The target is the molybdopterin synthase sulfur carrier subunit from Marinomonas.

Target sequence: MAKIKVVYFASIKEMLGKDSEVIELDASLSVSDLKERLASQYAQPELASSKTKAAIDQEFARDGDIIDPLSVTEVAFFPPVTGG

Starting antibody Fv, with heavy chain (HC) and light chain (LC) each numbered sequentially: VH: EVQLQQSGPELVKPGASVKISCKASGYTFADHAMHWVKQSHGKSLEWVGYTFLAPDHAGYNQKFKSKATLTLDNSSRTAYMELRSLTSEDSAVYYCVRIHRSSSGKTTFYWGQGTTLTVSS VL: DIKMTQSPSSMYASLGERVTITCKASQGISNVLSWFQQKPGKSPKTLIYRASNLDDGVPSRFSGSGSGQDYSLTISSLEYEDMGIYYCLQHNNKPYTFGAGTKLELK

All structures here are computed, and the effects on binding are estimates that no experiment has tested.

## Mutant 1: HC P55M, LC K94Y

HC P55 rests against target F9 and F78, while LC K94 forms a salt bridge with target E74. With methionine and tyrosine in their places, the mutant is predicted to bind more weakly than the start, which remains the working design. No reliable pose emerges. Tyrosine cannot keep the charge pair and methionine may crowd the rings, but neither can be singled out.

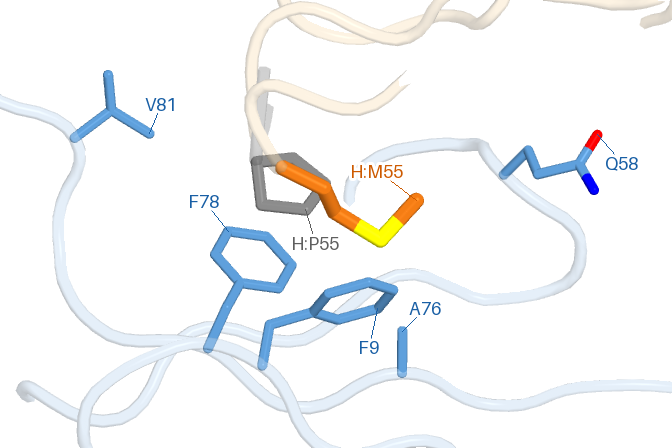
HC P55M near target F9 and F78, with the old side chain gray, the new one orange and target residues blue. Each close-up shows one of several predicted models, with close polar atoms joined by dashes; some don't hold up in repeat predictions, and the text doesn't count them.

## Mutant 2: HC A33L/F52M/L53N

HC A33 makes a backbone-to-backbone hydrogen bond with target Q58, HC F52 lies across target A55, Q58 and E59, and HC L53 grazes target V81. For this binder, the substitutions are expected to hinder binding. The mutant cannot be placed with confidence, so contacts offer no explanation. Possibly leucine is too bulky where the backbones meet.

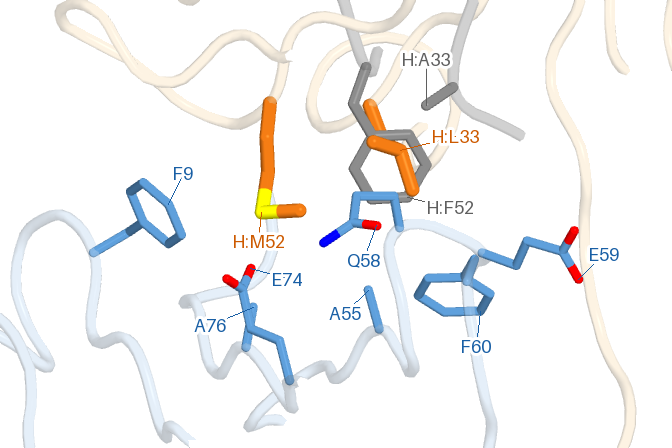
HC F52M and A33L beside target A55, Q58 and E59.

## Mutant 3: HC H100Y, LC K94R

Both original residues face carboxylates: HC H100 hydrogen-bonds to target E59, and LC K94 pairs with target E74. The modeled effect on binding is a probable impairment. The pose is uncertain. Since arginine preserves the charge, the larger tyrosine is the more natural suspect, though it is never tested alone.

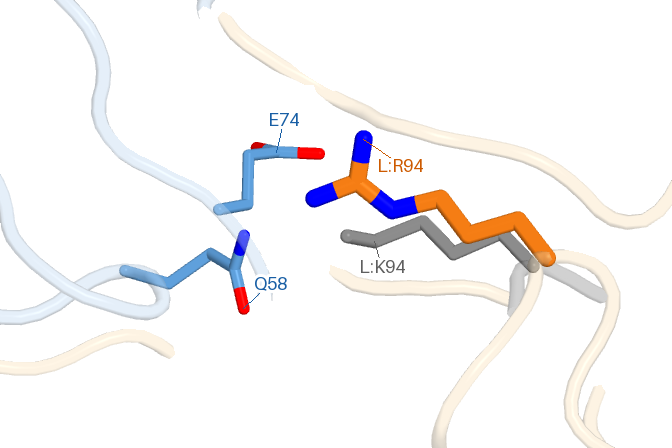
LC K94R near target Q58 and E74, with the mutant laid onto the earlier design's pose.

## Mutant 4: HC P55F, LC Y96T

Phenylalanine replaces the proline against target F9 and F78, and threonine replaces a tyrosine that just reaches target Q58. On this prediction, the pair would make binding weaker. There is no dependable pose to inspect. An aromatic ring seems a natural partner for phenylalanines, but it needs room that this position may lack.

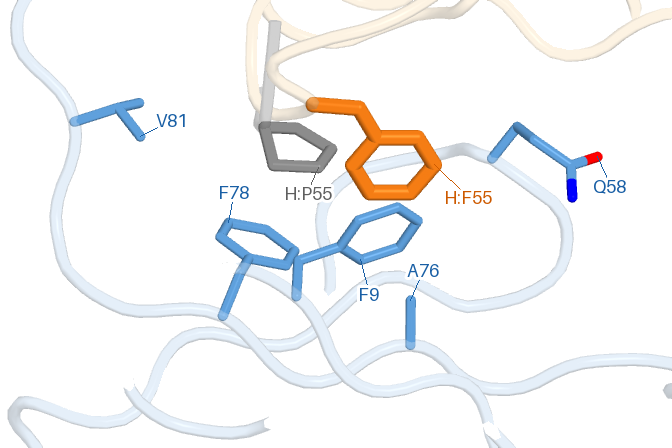
HC P55F beside target F9, F78 and V81.

## Mutant 5: HC A54I/P55A

HC A54 touches target F78, and HC P55 touches both F9 and F78. Swap in isoleucine and alanine, and the Fv ends up a far stronger predicted binder, becoming the working design.

HC I54 spans target F60 and F78, while HC A55 keeps the proline's contacts. Elsewhere, LC Y96 gains a hydrogen bond to target Q58, and HC R101 loses one to the backbone of target S71. Isoleucine probably buries more aromatic surface, and removing proline may let the loop settle around it. The credit belongs to the pair.

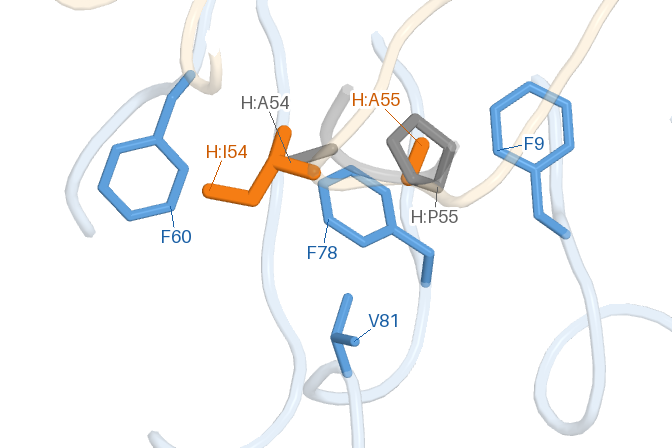
HC A54I/P55A among target F9, F60, F78 and V81.

## Mutant 6: LC S30Y/N92L/N93D

LC S30 and N93 make no persistent target contact, and LC N92 only brushes target T73. This mutant is computed to bind far more weakly than the working design.

LC Y30 reaches target K3, LC D93 forms a salt bridge with target K5, and LC L92 skims target K5, T73 and E74. Target Q58 gains a hydrogen bond from HC H35 but loses its packing with HC Y50. These mostly reasonable contacts do not explain so large a drop.

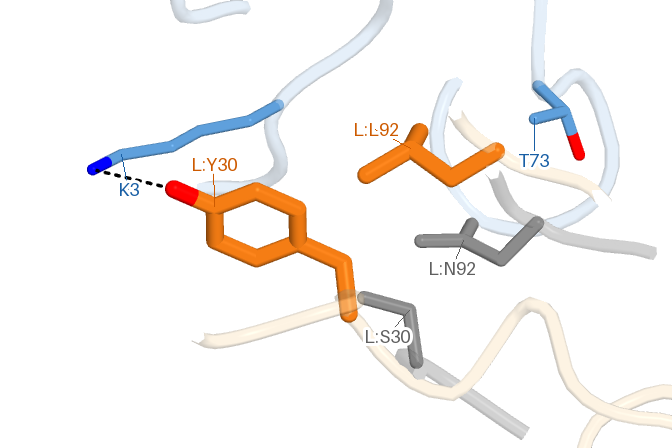
LC N92L and S30Y near target K3 and T73.

## Mutant 7: HC H100K, LC S30Y

HC H100 hydrogen-bonds to target E59, whereas LC S30 has no regular partner. For this binder, the substitutions are predicted to hinder binding. HC K100 makes a salt bridge with target E59 and HC R101 gains a hydrogen bond to target T73, but LC Y30 finds no lasting contact. The new charge pair may not repay the cost of desolvating and ordering a flexible lysine.

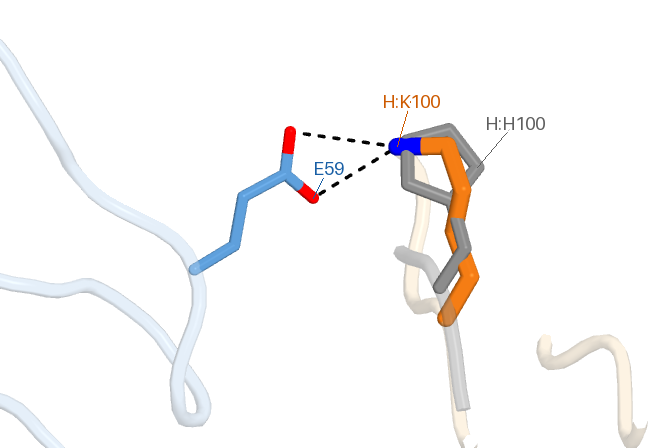
HC H100K facing target E59.

## Mutant 8: HC I99P, LC N93D

Neither HC I99 nor LC N93 consistently touches the target. The computed verdict on binding is a probable improvement, and both substitutions enter the working design.

LC D93 pairs with target K5, and HC P99 lightly contacts target Q58. Hydrogen bonds appear from HC H35, HC R101 and LC R50 to target Q58, S71 and T73, respectively, while HC H100 loses its bond to target E59. Aspartate complements the lysine, and proline may favor a useful loop shape. The same salt bridge appears in mutant 6, so it is no guarantee by itself.

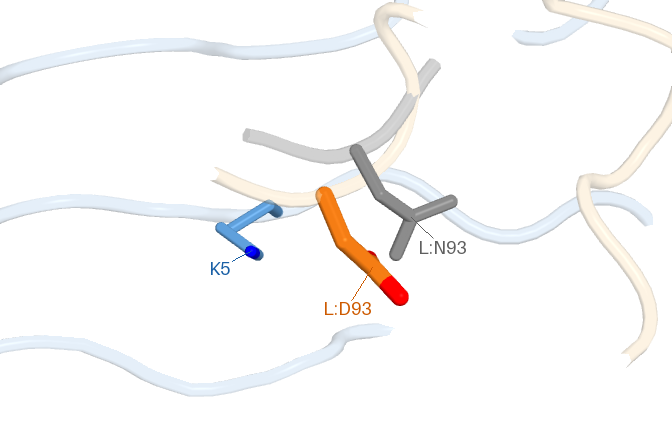
LC N93D facing target K5.

## Mutant 9: HC Y50N/I54T

HC Y50 now only grazes target F9 and Q58, while HC I54 sits against target F60 and F78. On this prediction, the smaller polar residues would make binding much weaker. No trustworthy pose results. Threonine keeps isoleucine's branching but would bring a hydroxyl to a hydrophobic patch, and removing the tyrosine could also undermine the loop's support.

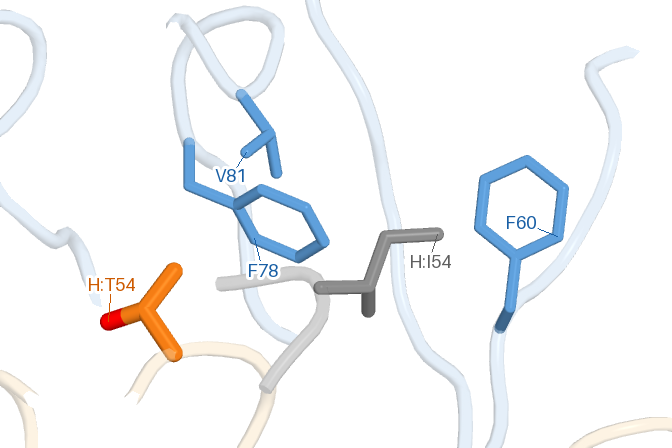
HC I54T near target F60, F78 and V81, with the mutant laid onto the earlier design's pose.

## Mutant 10: HC D31E/A55D

HC D31 lies against target F60, their backbones hydrogen-bonded, and HC A55 contacts target F9 and F78. Swap in glutamate and aspartate, and the modeled Fv becomes a far weaker binder.

HC E31 preserves the old contacts. HC D55 keeps target F9 but trades F78 for A10, hydrogen-bonding to its backbone. Nearby packing rearranges, and HC H35 loses its bond to target Q58. A carboxylate is costly to bury against phenylalanines, which may drive the shift.

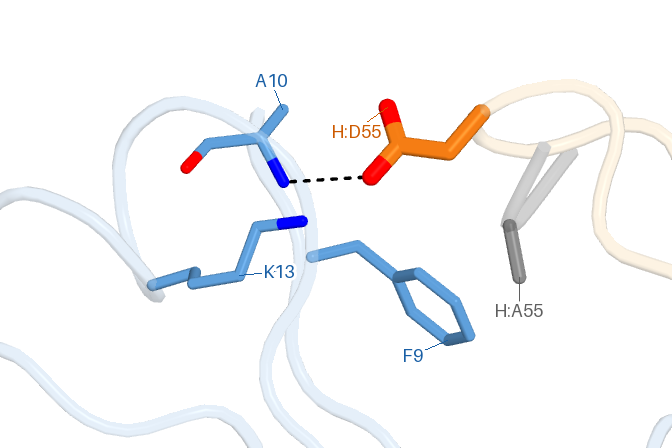
HC A55D near target F9, A10 and K13, with the old binder laid onto the new pose.

## Mutant 11: HC I54A/A55P

This restores the starting residues where HC I54 and A55 together cover target F9, F60 and F78. The mutant is predicted to bind far more weakly than the working design.

HC A54 touches target F78 and V81 but misses F60, while HC P55 retains F9 and F78. The salt bridge from LC D93 to target K5 disappears, as do hydrogen bonds from HC H35 and LC R50. The reversal agrees with mutant 5 and suggests that this pair helps seat the whole Fv.

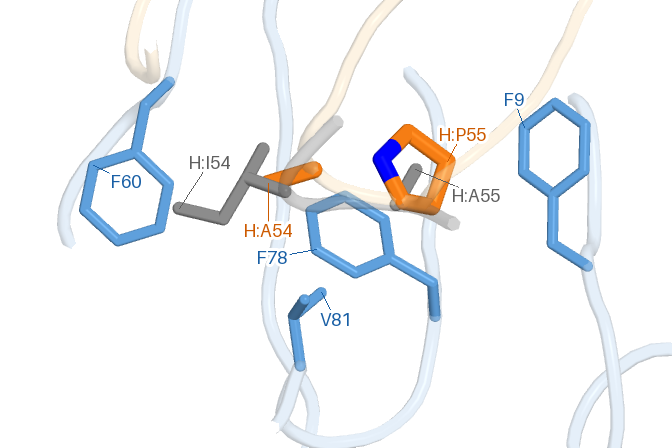
HC I54A/A55P among target F9, F60, F78 and V81.

## Mutant 12: HC H32R/H57M, LC N92E

HC H32 leans on target E59, HC H57 on target F9, and LC N92 brushes target K5 and T73. For this binder, the substitutions are expected to hinder binding severely.

HC R32 adds a salt bridge to target E59, HC M57 keeps target F9, and LC E92 makes a backbone hydrogen bond to target K5. Despite further gains nearby, HC F52 loses target E59, and HC R101 loses target D57 and S71. Accommodating arginine may disturb these neighbors, but the cause is unresolved.

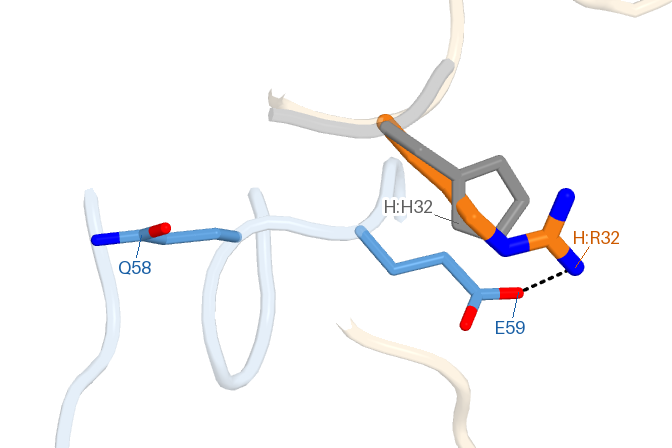
HC H32R beside target Q58 and E59.

## Mutant 13: HC A55D/H57F

Both original residues contact target F9, and HC A55 also meets target F78. The prediction for binding is a probable impairment, and a large one. The mutant has no well-defined pose. Still, it shares HC A55D with mutant 10, strengthening the suspicion that charge is unwelcome on this aromatic patch.

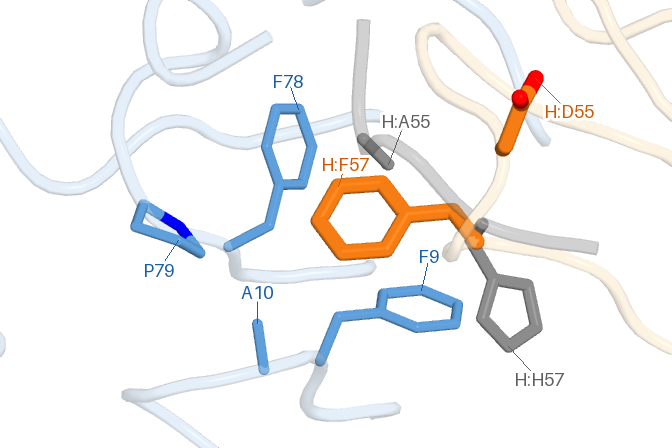
HC A55D/H57F near target F9, A10 and F78.

## Mutant 14: HC H32L/A33N/I54L

HC H32 contacts target E59, HC A33 pairs backbones with target Q58, and HC I54 covers target F60 and F78. On this prediction, the substitutions would make binding much weaker.

HC L54 keeps the aromatic contacts, but HC L32 disengages. HC N33 hydrogen-bonds to the backbone of target Q58, yet the backbone-to-backbone bonds at HC 31 and 33 are gone, as is the bond from LC Y96. That lost pairing probably outweighs new interactions of HC R98 and H100 with target E59.

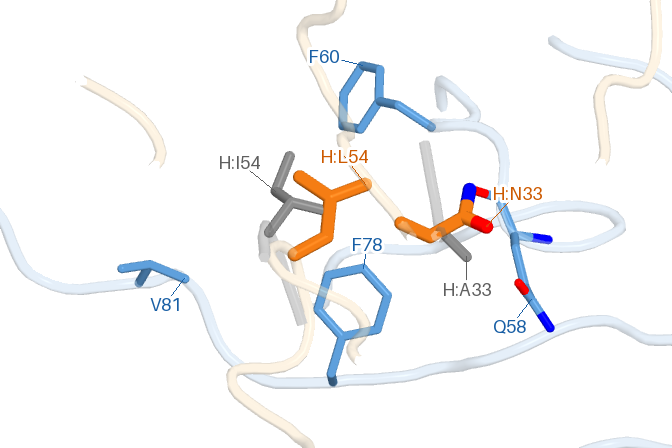
HC I54L and A33N near target Q58, F60 and F78.

## Mutant 15: HC I54W, LC R50N/N92D

HC I54 meets target F60 and F78, and LC N92 grazes target K5 and T73. LC R50 lies along target S71, hydrogen-bonding to target T73 and the L70 backbone. Swap in all three, and the Fv ends up a far weaker predicted binder.

HC W54 still touches the same rings, but LC N50 falls out of contact, LC D92 only skims target T73, and LC D93 loses target K5. Asparagine probably lacks arginine's reach, and tryptophan's bulk may shift the fit.

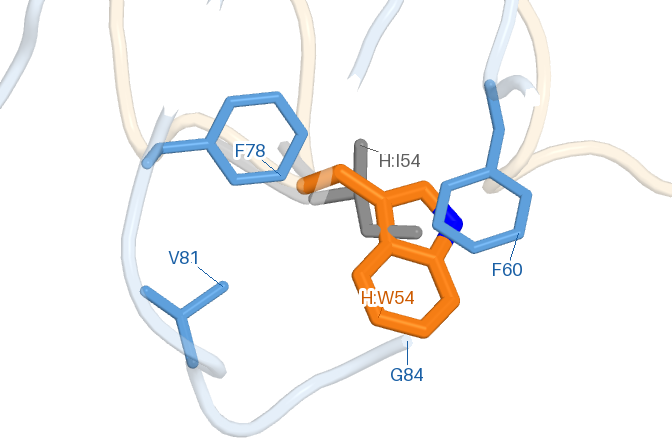
HC I54W beside target F60, F78 and V81.

## Mutant 16: HC F52Y/H57D

HC F52 covers target A55, Q58 and E59, and HC H57 touches target F9. This mutant is computed to bind more weakly than the working design.

HC Y52 hydrogen-bonds to the backbone of target Q58 and E59, HC D57 stays against target F9, and HC T107 picks up target D57. However, hydrogen bonds to target S71 and T73 vanish, along with the salt bridge from LC K94 to target E74. Those losses, or the charge beside a phenyl ring, may outweigh the gains.

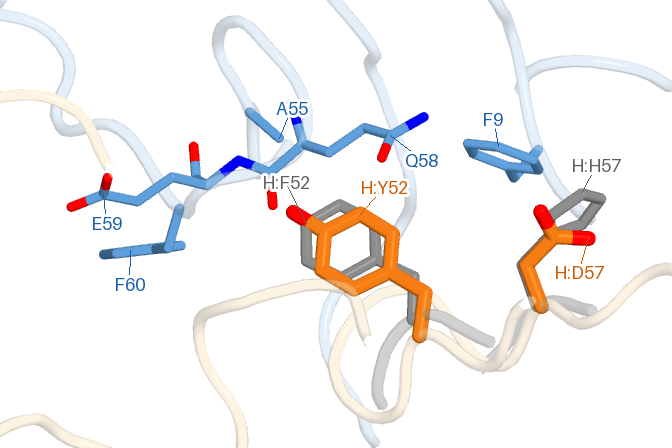
HC F52Y/H57D near target F9, A55, Q58 and E59.

## Mutant 17: LC S30Y/N92L/K94R

LC S30 has no stable contact, LC N92 brushes target K5 and T73, and LC K94 pairs with target E74. For this binder, the substitutions are predicted to help binding, and all three join the working design.

LC Y30 settles against target K3 and V22, LC L92 contacts target K5 and makes a backbone hydrogen bond to it, and LC R94 retains the salt bridge. LC R50 trades its hydrogen bond to target T73 for packing. Tyrosine and leucine plausibly cover the lysines' nonpolar stems. Context seems decisive, since this design differs from mutant 6 only by HC I99P and LC K94R.

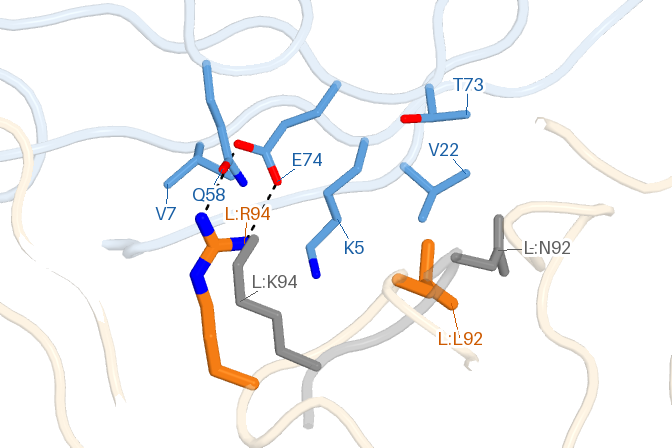
LC K94R and N92L near target K5, T73 and E74.

## Mutant 18: HC H57Y, LC Y30S

HC H57 rests on target F9, and LC Y30 on target K3 and V22. The modeled effect on binding is a probable major impairment, so the working design stands.

HC Y57 keeps target F9, but LC S30 loses contact. LC L92 loses its backbone hydrogen bond, LC R50 leaves target T73, and LC R94 approaches the like charge of target K5. LC Y30 may therefore help position the light chain, although the heavy-chain substitution could share the blame.

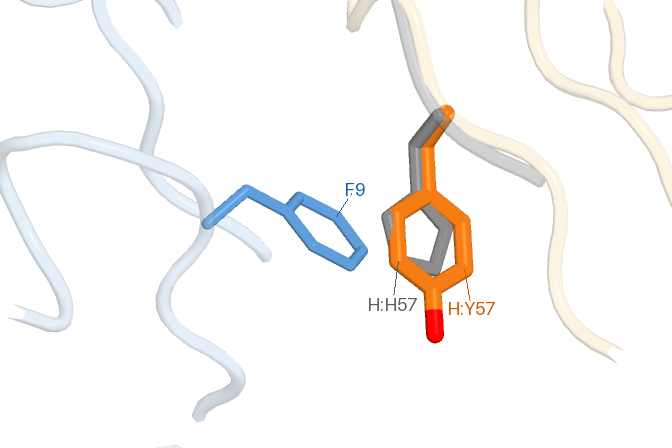
HC H57Y beside target F9.

## What this target wants

The best design is mutant 17, which carries HC A54I/P55A/I99P and LC S30Y/N92L/N93D/K94R. Its interface is confidently modeled, and it is predicted to bind far more strongly than the start.

Final sequences: VH: EVQLQQSGPELVKPGASVKISCKASGYTFADHAMHWVKQSHGKSLEWVGYTFLIADHAGYNQKFKSKATLTLDNSSRTAYMELRSLTSEDSAVYYCVRPHRSSSGKTTFYWGQGTTLTVSS VL: DIKMTQSPSSMYASLGERVTITCKASQGIYNVLSWFQQKPGKSPKTLIYRASNLDDGVPSRFSGSGSGQDYSLTISSLEYEDMGIYYCLQHLDRPYTFGAGTKLELK

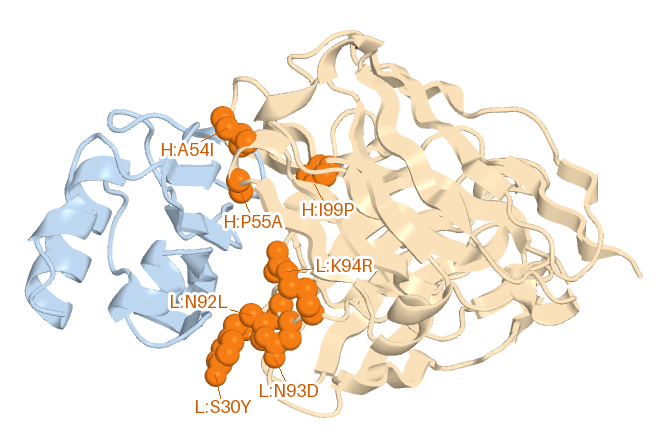
The final complex, with the target pale blue, the binder pale orange and side chains that differ from the start as orange spheres.

The predictions favor well-fitted hydrophobic cover for target F9, F60 and F78: isoleucine at HC 54 with a small alanine at HC 55, flanked by HC H57. Along target Q58 to F60, they favor backbone pairing through HC D31 and a small HC A33, packing from HC H32 and F52, and hydrogen bonds from HC H35 and LC Y96. Proline at HC 99 accompanies this arrangement, with HC R101 against target D57.

On the light chain, they favor a combination: aromatic LC Y30 over target K3 and V22, nonpolar LC L92 and acidic LC D93 at target K5, a basic residue at LC 94 for target E74, and the long LC R50 reaching target S71 and T73.

They disfavor designs that put polar or very bulky residues at HC 54 and 55, disturb the backbone pairing, or shorten LC R50, and an added salt bridge often fails to improve predicted binding. Because every mutant combines substitutions, these preferences are best carried over as sets.